Our target is a DUF721 domain-containing protein from Bacteroidales, possibly just one domain of it. The site spans several helices and a neighboring strand, and the binder is a nanobody.

The target sequence: MKEGKTKQIDELVDQVLRNMGLEQKFKEHEVCMIWPEVVGQMIASRTKSVRVMDGKLFVSFTSAVVRNEIMMVKEGLIRALNEKVGKEVVKEMIIN

The starting nanobody: DVQLQESGGGSVQAGGSLTLSCTASGLVSLIDYTGWYRQAPGKERELIATITSSGSTKYKDSVQGRFIITRDNTGDNTKSTVTLQMNRLKPEDTAVYYCNTWISSLSLLTWGQGTRVTVSS

Numbering runs sequentially along each chain, without an antibody scheme. All structures and outcomes here are computed, and none is measured. Each trial makes replacements in the nanobody, starting from the best design so far, which we call the parent sequence.

## Trial 1

We begin in CDR3 with Ser104Ala, Leu106Gln and Leu109Ile. Ser104 grazes the target's Leu22 and Lys25, Leu106 rests on its Arg51, and Leu109 lies against its Cys32 and Met33. The variant is predicted to associate less readily than the parent sequence. No reliable pose emerges, so we cannot trace the cause.

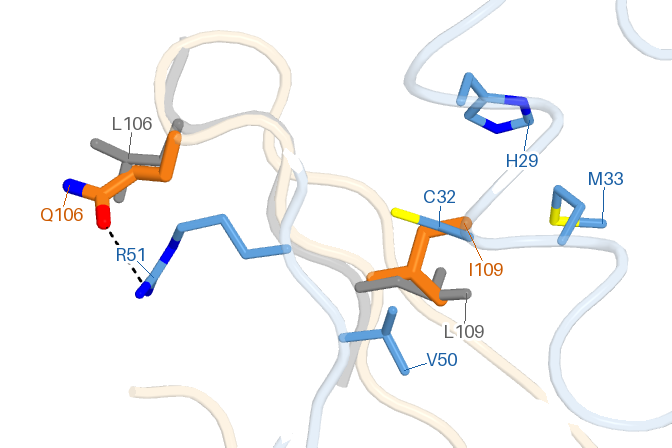
Leu109Ile and Leu106Gln near target Cys32, Met33 and Arg51, with old side chains gray, new ones orange and target residues blue. Throughout, dashed lines are the polar contacts of just the one model drawn; a bond that most other predictions lack is treated as absent in the text.

## Trial 2

Trp102Tyr shrinks an aromatic side chain that sits against the target's His29 and Cys32. With this replacement, the complex is expected to be less stable. Its pose is uncertain, though the smaller ring may cover this surface less well in these surroundings.

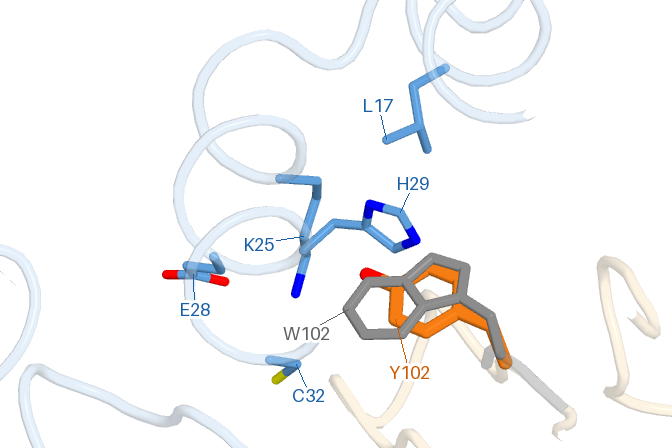
Trp102Tyr overlaid on the parent pose, near target His29 and Cys32.

## Trial 3

Next come Asn100Ser, Leu106Val and Leu109Glu. Asn100 skims the target's Met33, while the leucines hold their contacts with Arg51 and with Cys32 and Met33, respectively. Here the replacements lower predicted binding. We get no trustworthy pose, but burying glutamate against nonpolar side chains could be costly.

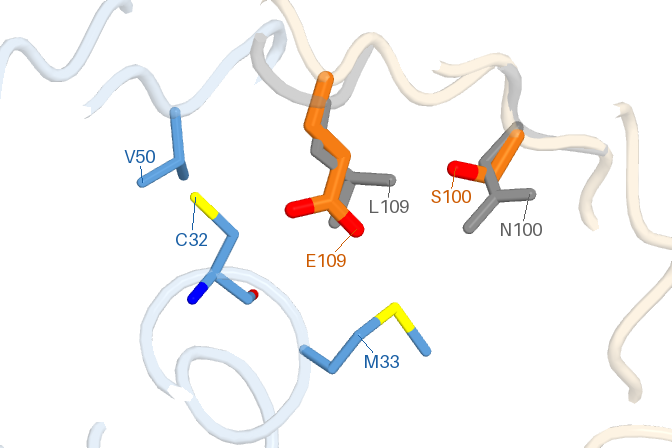
Leu109Glu and Asn100Ser overlaid on the parent pose, near target Cys32 and Met33.

## Trial 4

Ser104Asn and Leu109Val join Ser107Ala, which removes a hydroxyl from a residue hydrogen-bonded to the target's Lys25 and Glu28. Ser104 is peripheral, and Leu109 covers target Cys32 and Met33. Computed affinity stands below that of the parent sequence. The pose is unresolved; perhaps valine is too short for that patch.

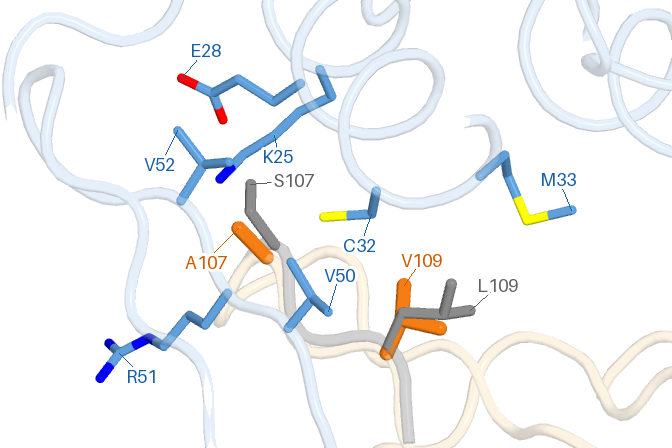
Ser107Ala and Leu109Val overlaid on the parent pose, near target Lys25, Glu28 and Met33.

## Trial 5

Ser104Ala, Ser107Gly and Leu109Phe alter the same positions, again affecting contacts with the target's Leu22, Lys25, Glu28, Cys32 and Met33. This variant is a stronger predicted binder and becomes the parent sequence.

The pose shifts. Phe109 adds target His29 to its contacts, and Ala104 settles on Leu22. Gly107 loses the serine's bonds to Lys25 and Glu28, yet positions 107 and 109 keep their backbone hydrogen bonds to target Val52 and Val50. The nanobody's Glu44 also gains a salt bridge to target Lys84. Broader nonpolar contact may explain the gain, but no replacement is isolated.

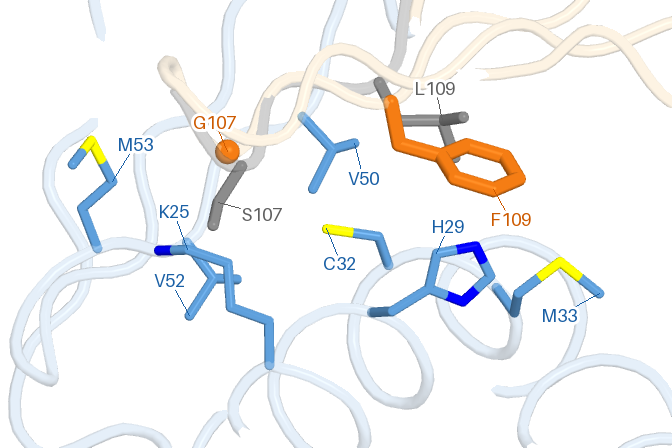
Ser107Gly and Leu109Phe near target His29, Cys32, Met33 and Val52.

## Trial 6

Now we try Asp32Phe, Leu106Tyr and Phe109Val. Asp32, in CDR1, touches the target's Met20, Leu106 now only brushes Arg51 and Met53, and Phe109 covers His29, Cys32 and Met33. When these enter the parent sequence, modelled binding is greatly weakened. No pose is dependable, though losing the ring at 109 is a plausible contributor.

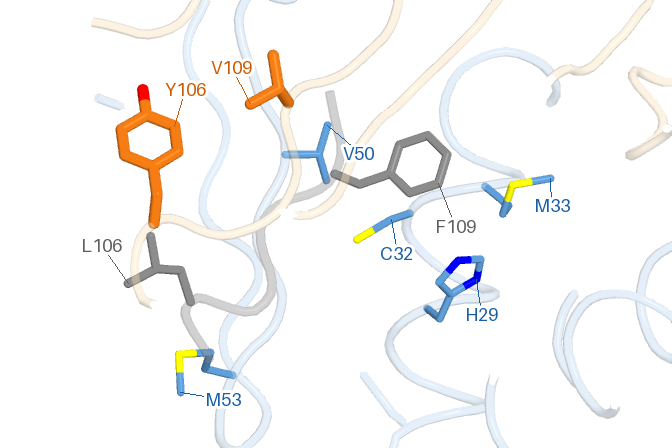
Phe109Val and Leu106Tyr overlaid on the parent pose, near target His29, Met33 and Met53.

## Trial 7

Trp102Tyr returns, with the tryptophan now touching the target's Leu17, Leu22, Lys25 and His29. The variant is predicted to associate far less readily. Its placement is doubtful, but tyrosine alone may leave part of that broad contact unfilled.

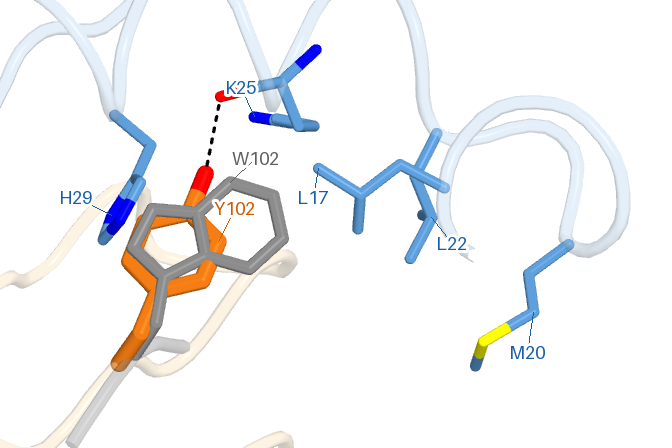
Trp102Tyr near target Leu17, Leu22, Lys25 and His29.

## Trial 8

Thr52Ser and Lys58Met, in CDR2, accompany Phe109Gln. Thr52 meets the target's Met20, Lys58 lies along Gln15, Val16 and Asn19, and Phe109 occupies the patch around Cys32. With these changes, we expect a much less stable complex. The pose is unclear; the lost methyl at 52 and ring at 109 could both reduce packing.

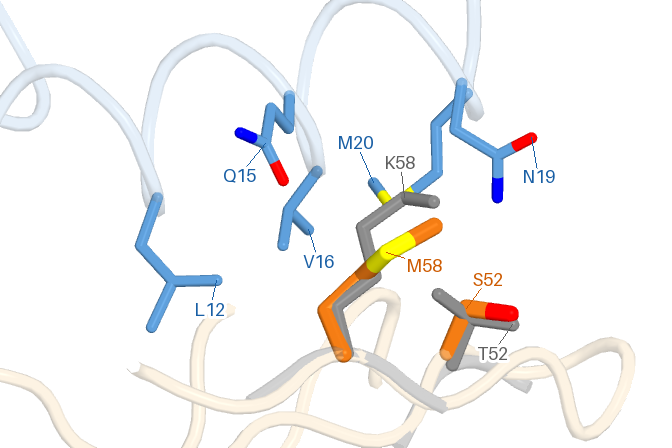
Lys58Met and Thr52Ser overlaid on the parent pose, near target Val16, Asn19 and Met20.

## Trial 9

Asp32Asn removes a negative charge beside the target's Met20 while keeping nearly the same shape. Here the replacement sharply lowers predicted binding. There is no convincing pose, and the old contact does not explain the drop.

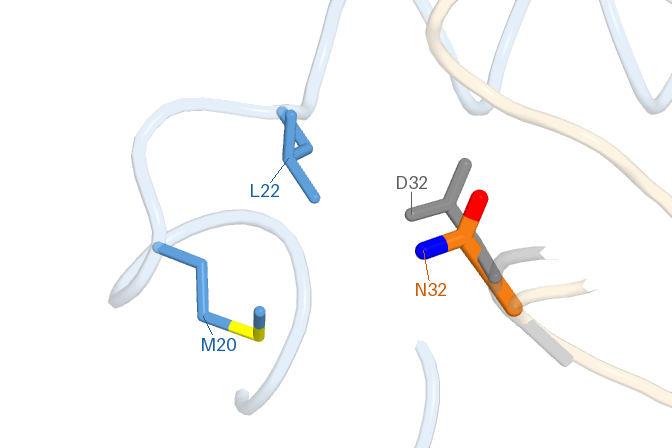
Asp32Asn near target Met20 and Leu22.

## Trial 10

Consider Trp102Asp, Ser105Gly and Gly107Asp. Trp102 spans the target's helical surface around His29, Ser105 grazes Met53, and Gly107 pairs its backbone with Val52. Computed affinity falls far below that of the parent sequence. Without a credible pose, we can only suspect that two new carboxylates disturb the packing and strand pairing.

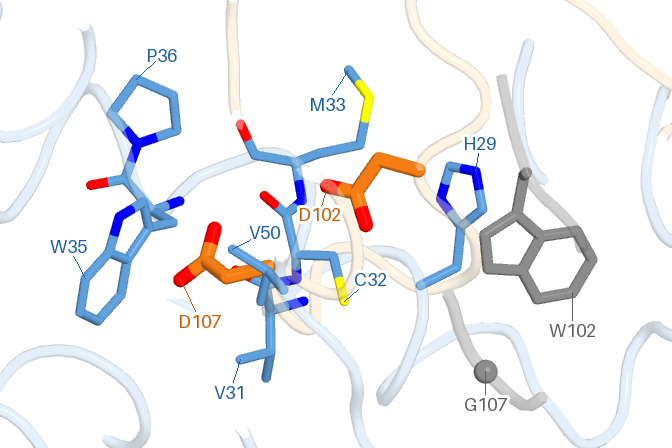
Trp102Asp and Gly107Asp overlaid on the parent pose, near target His29, Cys32 and Val50.

## Trial 11

Asp32Glu, Ala104Phe and Leu108Phe enlarge residues touching the target's Met20, Leu22 and Arg51, respectively. This variant is predicted to be a much weaker binder. Its pose is unsettled, and crowding is one possible cause.

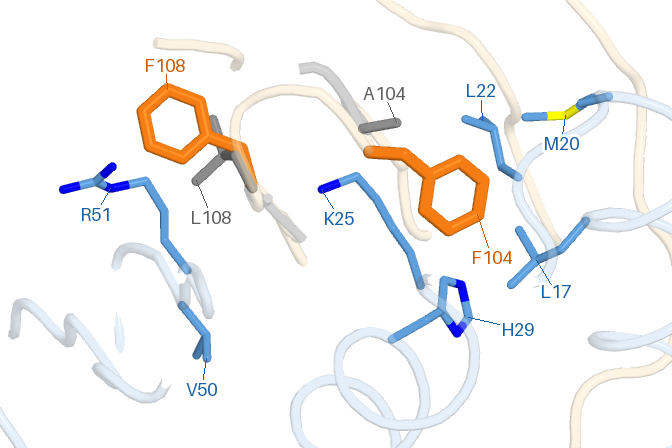
Ala104Phe and Leu108Phe overlaid on the parent pose, near target Leu22 and Arg51.

## Trial 12

We combine Asp32Asn, Trp102Tyr and Leu106Gln. Asp32 touches the target's Met20, Trp102 contacts Leu17, Leu22, Lys25 and His29, and Leu106 skims Arg51 and Met53. When these are introduced, modelled binding is greatly improved, giving us a new parent sequence.

Tyr102 keeps target Leu17 and His29, Asn32 reaches Leu22 as well as Met20, and Gln106 hydrogen-bonds to Arg51. The framework's Tyr37 and Trp111 gain contact with target Met33, although Trp111 loses others. Remember that Asp32Asn and Trp102Tyr each fared much worse alone. Perhaps the neutral asparagine takes up the contact with Leu22 that the smaller ring vacates, but we cannot separate this from the glutamine's contribution.

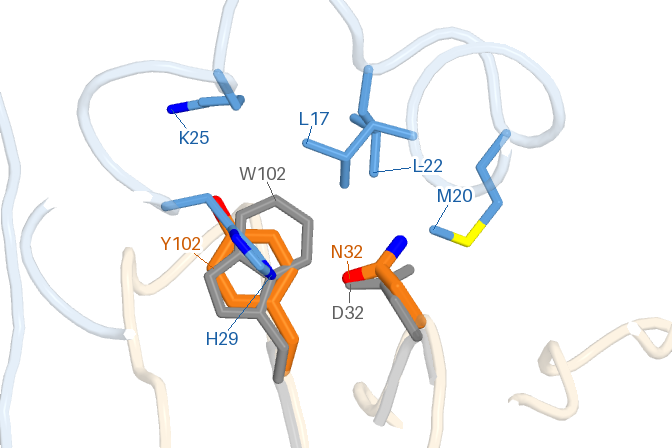
Trp102Tyr and Asp32Asn near target Leu17, Met20, Leu22 and His29.

## Trial 13

Next are Tyr33Trp, Thr52Met and Tyr102Thr. Tyr33 lies against the target's Val16 and Met20 and hydrogen-bonds to His29, Thr52 touches Met20, and Tyr102 meets Leu17 and His29. The variant is predicted to associate far less readily. No firm pose results, but replacing both tyrosines may dismantle the packing around target His29.

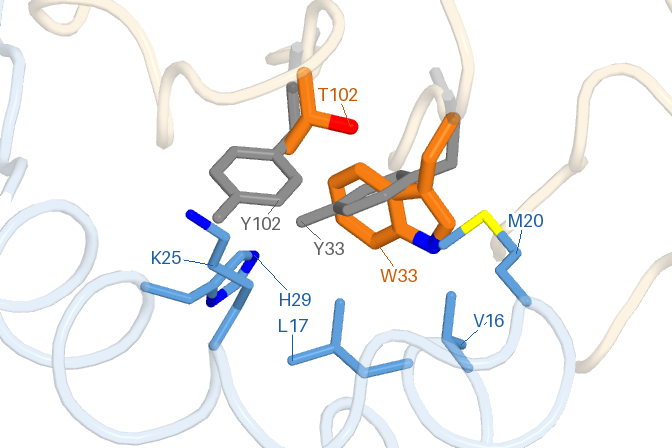
Tyr33Trp and Tyr102Thr overlaid on the parent pose, near target Val16, Leu17 and His29.

## Trial 14

Tyr33Gln and Tyr102Trp change the same two neighbors of target His29, while Ser56Ile replaces a residue hydrogen-bonded to target Asn19. With these replacements, the complex is expected to be much less stable. The pose is uncertain, although isoleucine's side chain cannot form such a bond and glutamine lacks a ring for packing.

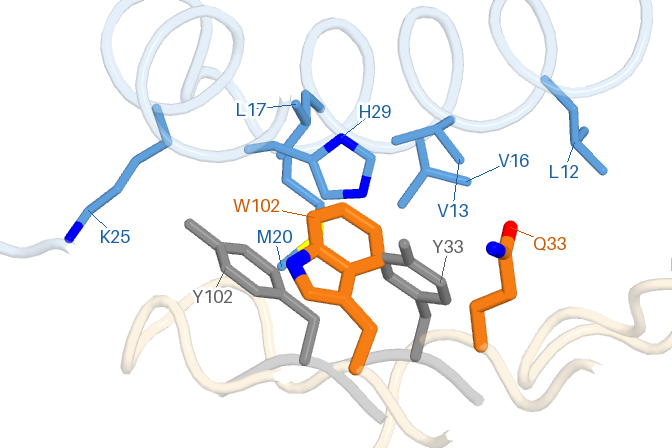
Tyr102Trp and Tyr33Gln near target Val16, Met20 and His29.

## Trial 15

Thr50Ala trims a CDR2 residue resting on the target's Val16. Here the replacement raises predicted binding, and we carry it forward. Ala50 still touches that valine, while the nanobody's Lys58 loses contact with target Gln15. A small side chain without a hydroxyl may suit this nonpolar spot better.

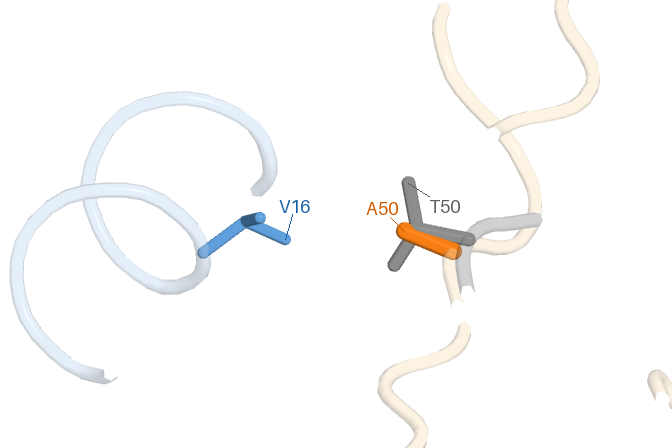
Thr50Ala beside target Val16.

## Trial 16

Tyr102Trp, Gln106Leu and Phe109Leu restore three starting residues. Tyr102 touches the target's Leu17 and His29, Gln106 now only grazes Arg51 and Met53, and Phe109 covers His29, Cys32 and Met33. Computed affinity stands far below that of the parent sequence.

Trp102 trades target Leu17 for Glu28. Leu106 makes a backbone hydrogen bond to Arg51, but Leu109, while keeping the same packing partners, loses the backbone bond to Val50. The framework also loses its salt bridge to target Arg51 and its contacts with Pro36. These scattered losses suggest a less snug fit overall.

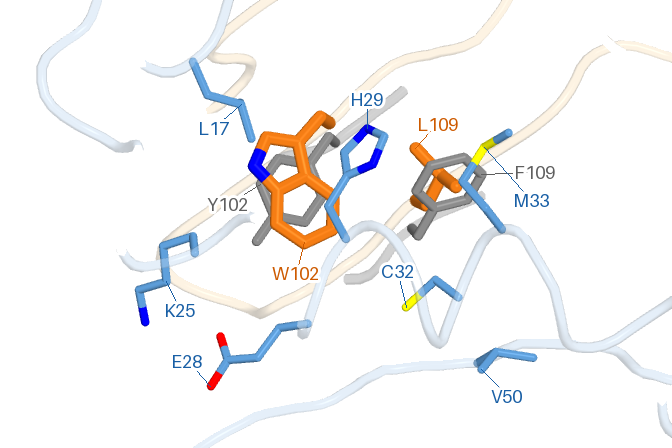
Phe109Leu and Tyr102Trp near target Leu17, Glu28, His29 and Val50.

## Trial 17

We turn to Ser56Trp, Gly107Arg and Leu108Phe. Ser56 now barely reaches the target's Asn19, Gly107 pairs with Val52, and Leu108 leans on Arg51. This variant is a much weaker predicted binder. It has no reliable pose; added bulk and a positive charge near target Arg51 might both interfere.

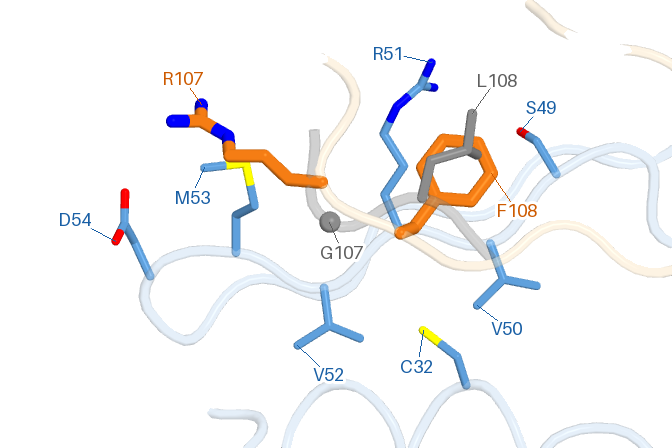
Gly107Arg and Leu108Phe overlaid on the parent pose, near target Arg51 and Val52.

## Trial 18

Lys58Asp, Gly107Pro and Leu108Val alter contacts with the target's Val16 and Asn19, its Val52 backbone, and its Arg51, respectively. When these enter the parent sequence, modelled binding is greatly weakened. The pose is undetermined, but proline lacks a backbone NH and could disrupt strand pairing.

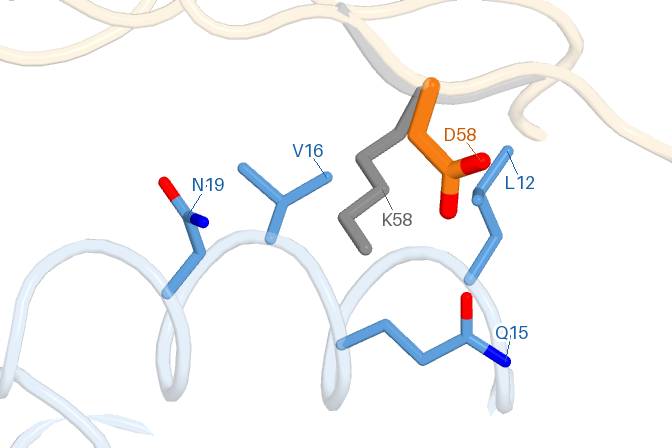
Lys58Asp overlaid on the parent pose, near target Val16 and Asn19.

## Trial 19

Tyr102Glu, Gly107Thr and Phe109Tyr change the two rings touching target His29 and the glycine paired with target Val52. The variant is predicted to associate far less readily. We have no dependable pose, though new polar groups on largely nonpolar patches may carry a cost.

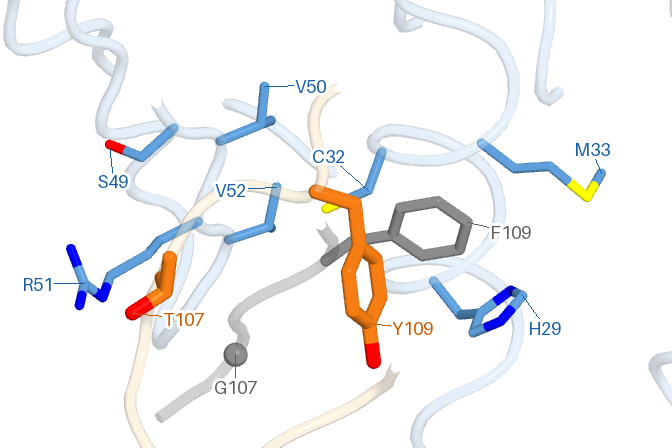
Phe109Tyr and Gly107Thr overlaid on the parent pose, near target His29, Cys32 and Val52.

The best design overall comes from trial 15 and carries Asp32Asn, Thr50Ala, Trp102Tyr, Ser104Ala, Leu106Gln, Ser107Gly and Leu109Phe. It is predicted to bind far better than the starting nanobody, and its modelled interface is a confident one.

Its sequence: DVQLQESGGGSVQAGGSLTLSCTASGLVSLINYTGWYRQAPGKERELIAAITSSGSTKYKDSVQGRFIITRDNTGDNTKSTVTLQMNRLKPEDTAVYYCNTYIASQGLFTWGQGTRVTVSS

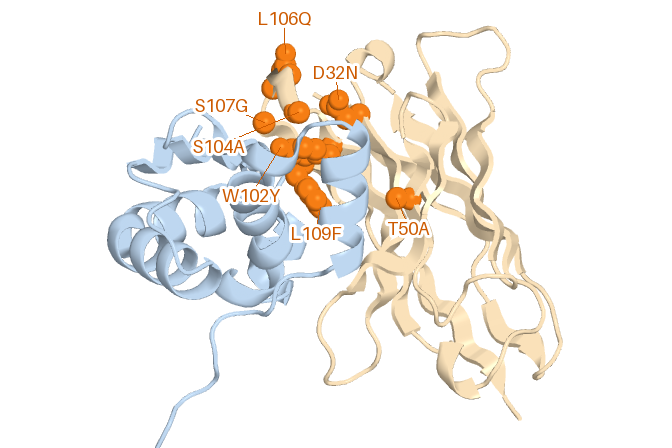
The whole final complex, with the target pale blue, the nanobody pale orange and side chains that differ from the start as orange spheres.

So what does this target want? The predictions favor aromatic side chains around its His29: the nanobody's Tyr33 packs and hydrogen-bonds there, Tyr102 extends to target Leu17, and Phe109 covers target Cys32 and Met33. They favor small alanines at 50 and 104, against target Val16 and Leu22, and glycine at 107, whose backbone joins that of Phe109 in pairing with the target strand. Asn32 and Tyr102 are favored together, in the company of Gln106, and neither helps alone.

The predictions argue against acidic residues at 102 and 109, smaller side chains at 109, and bulk or proline at 107. Most of those warnings come from combined replacements with uncertain poses, so treat them as tentative, and judge each side chain together with its neighbors.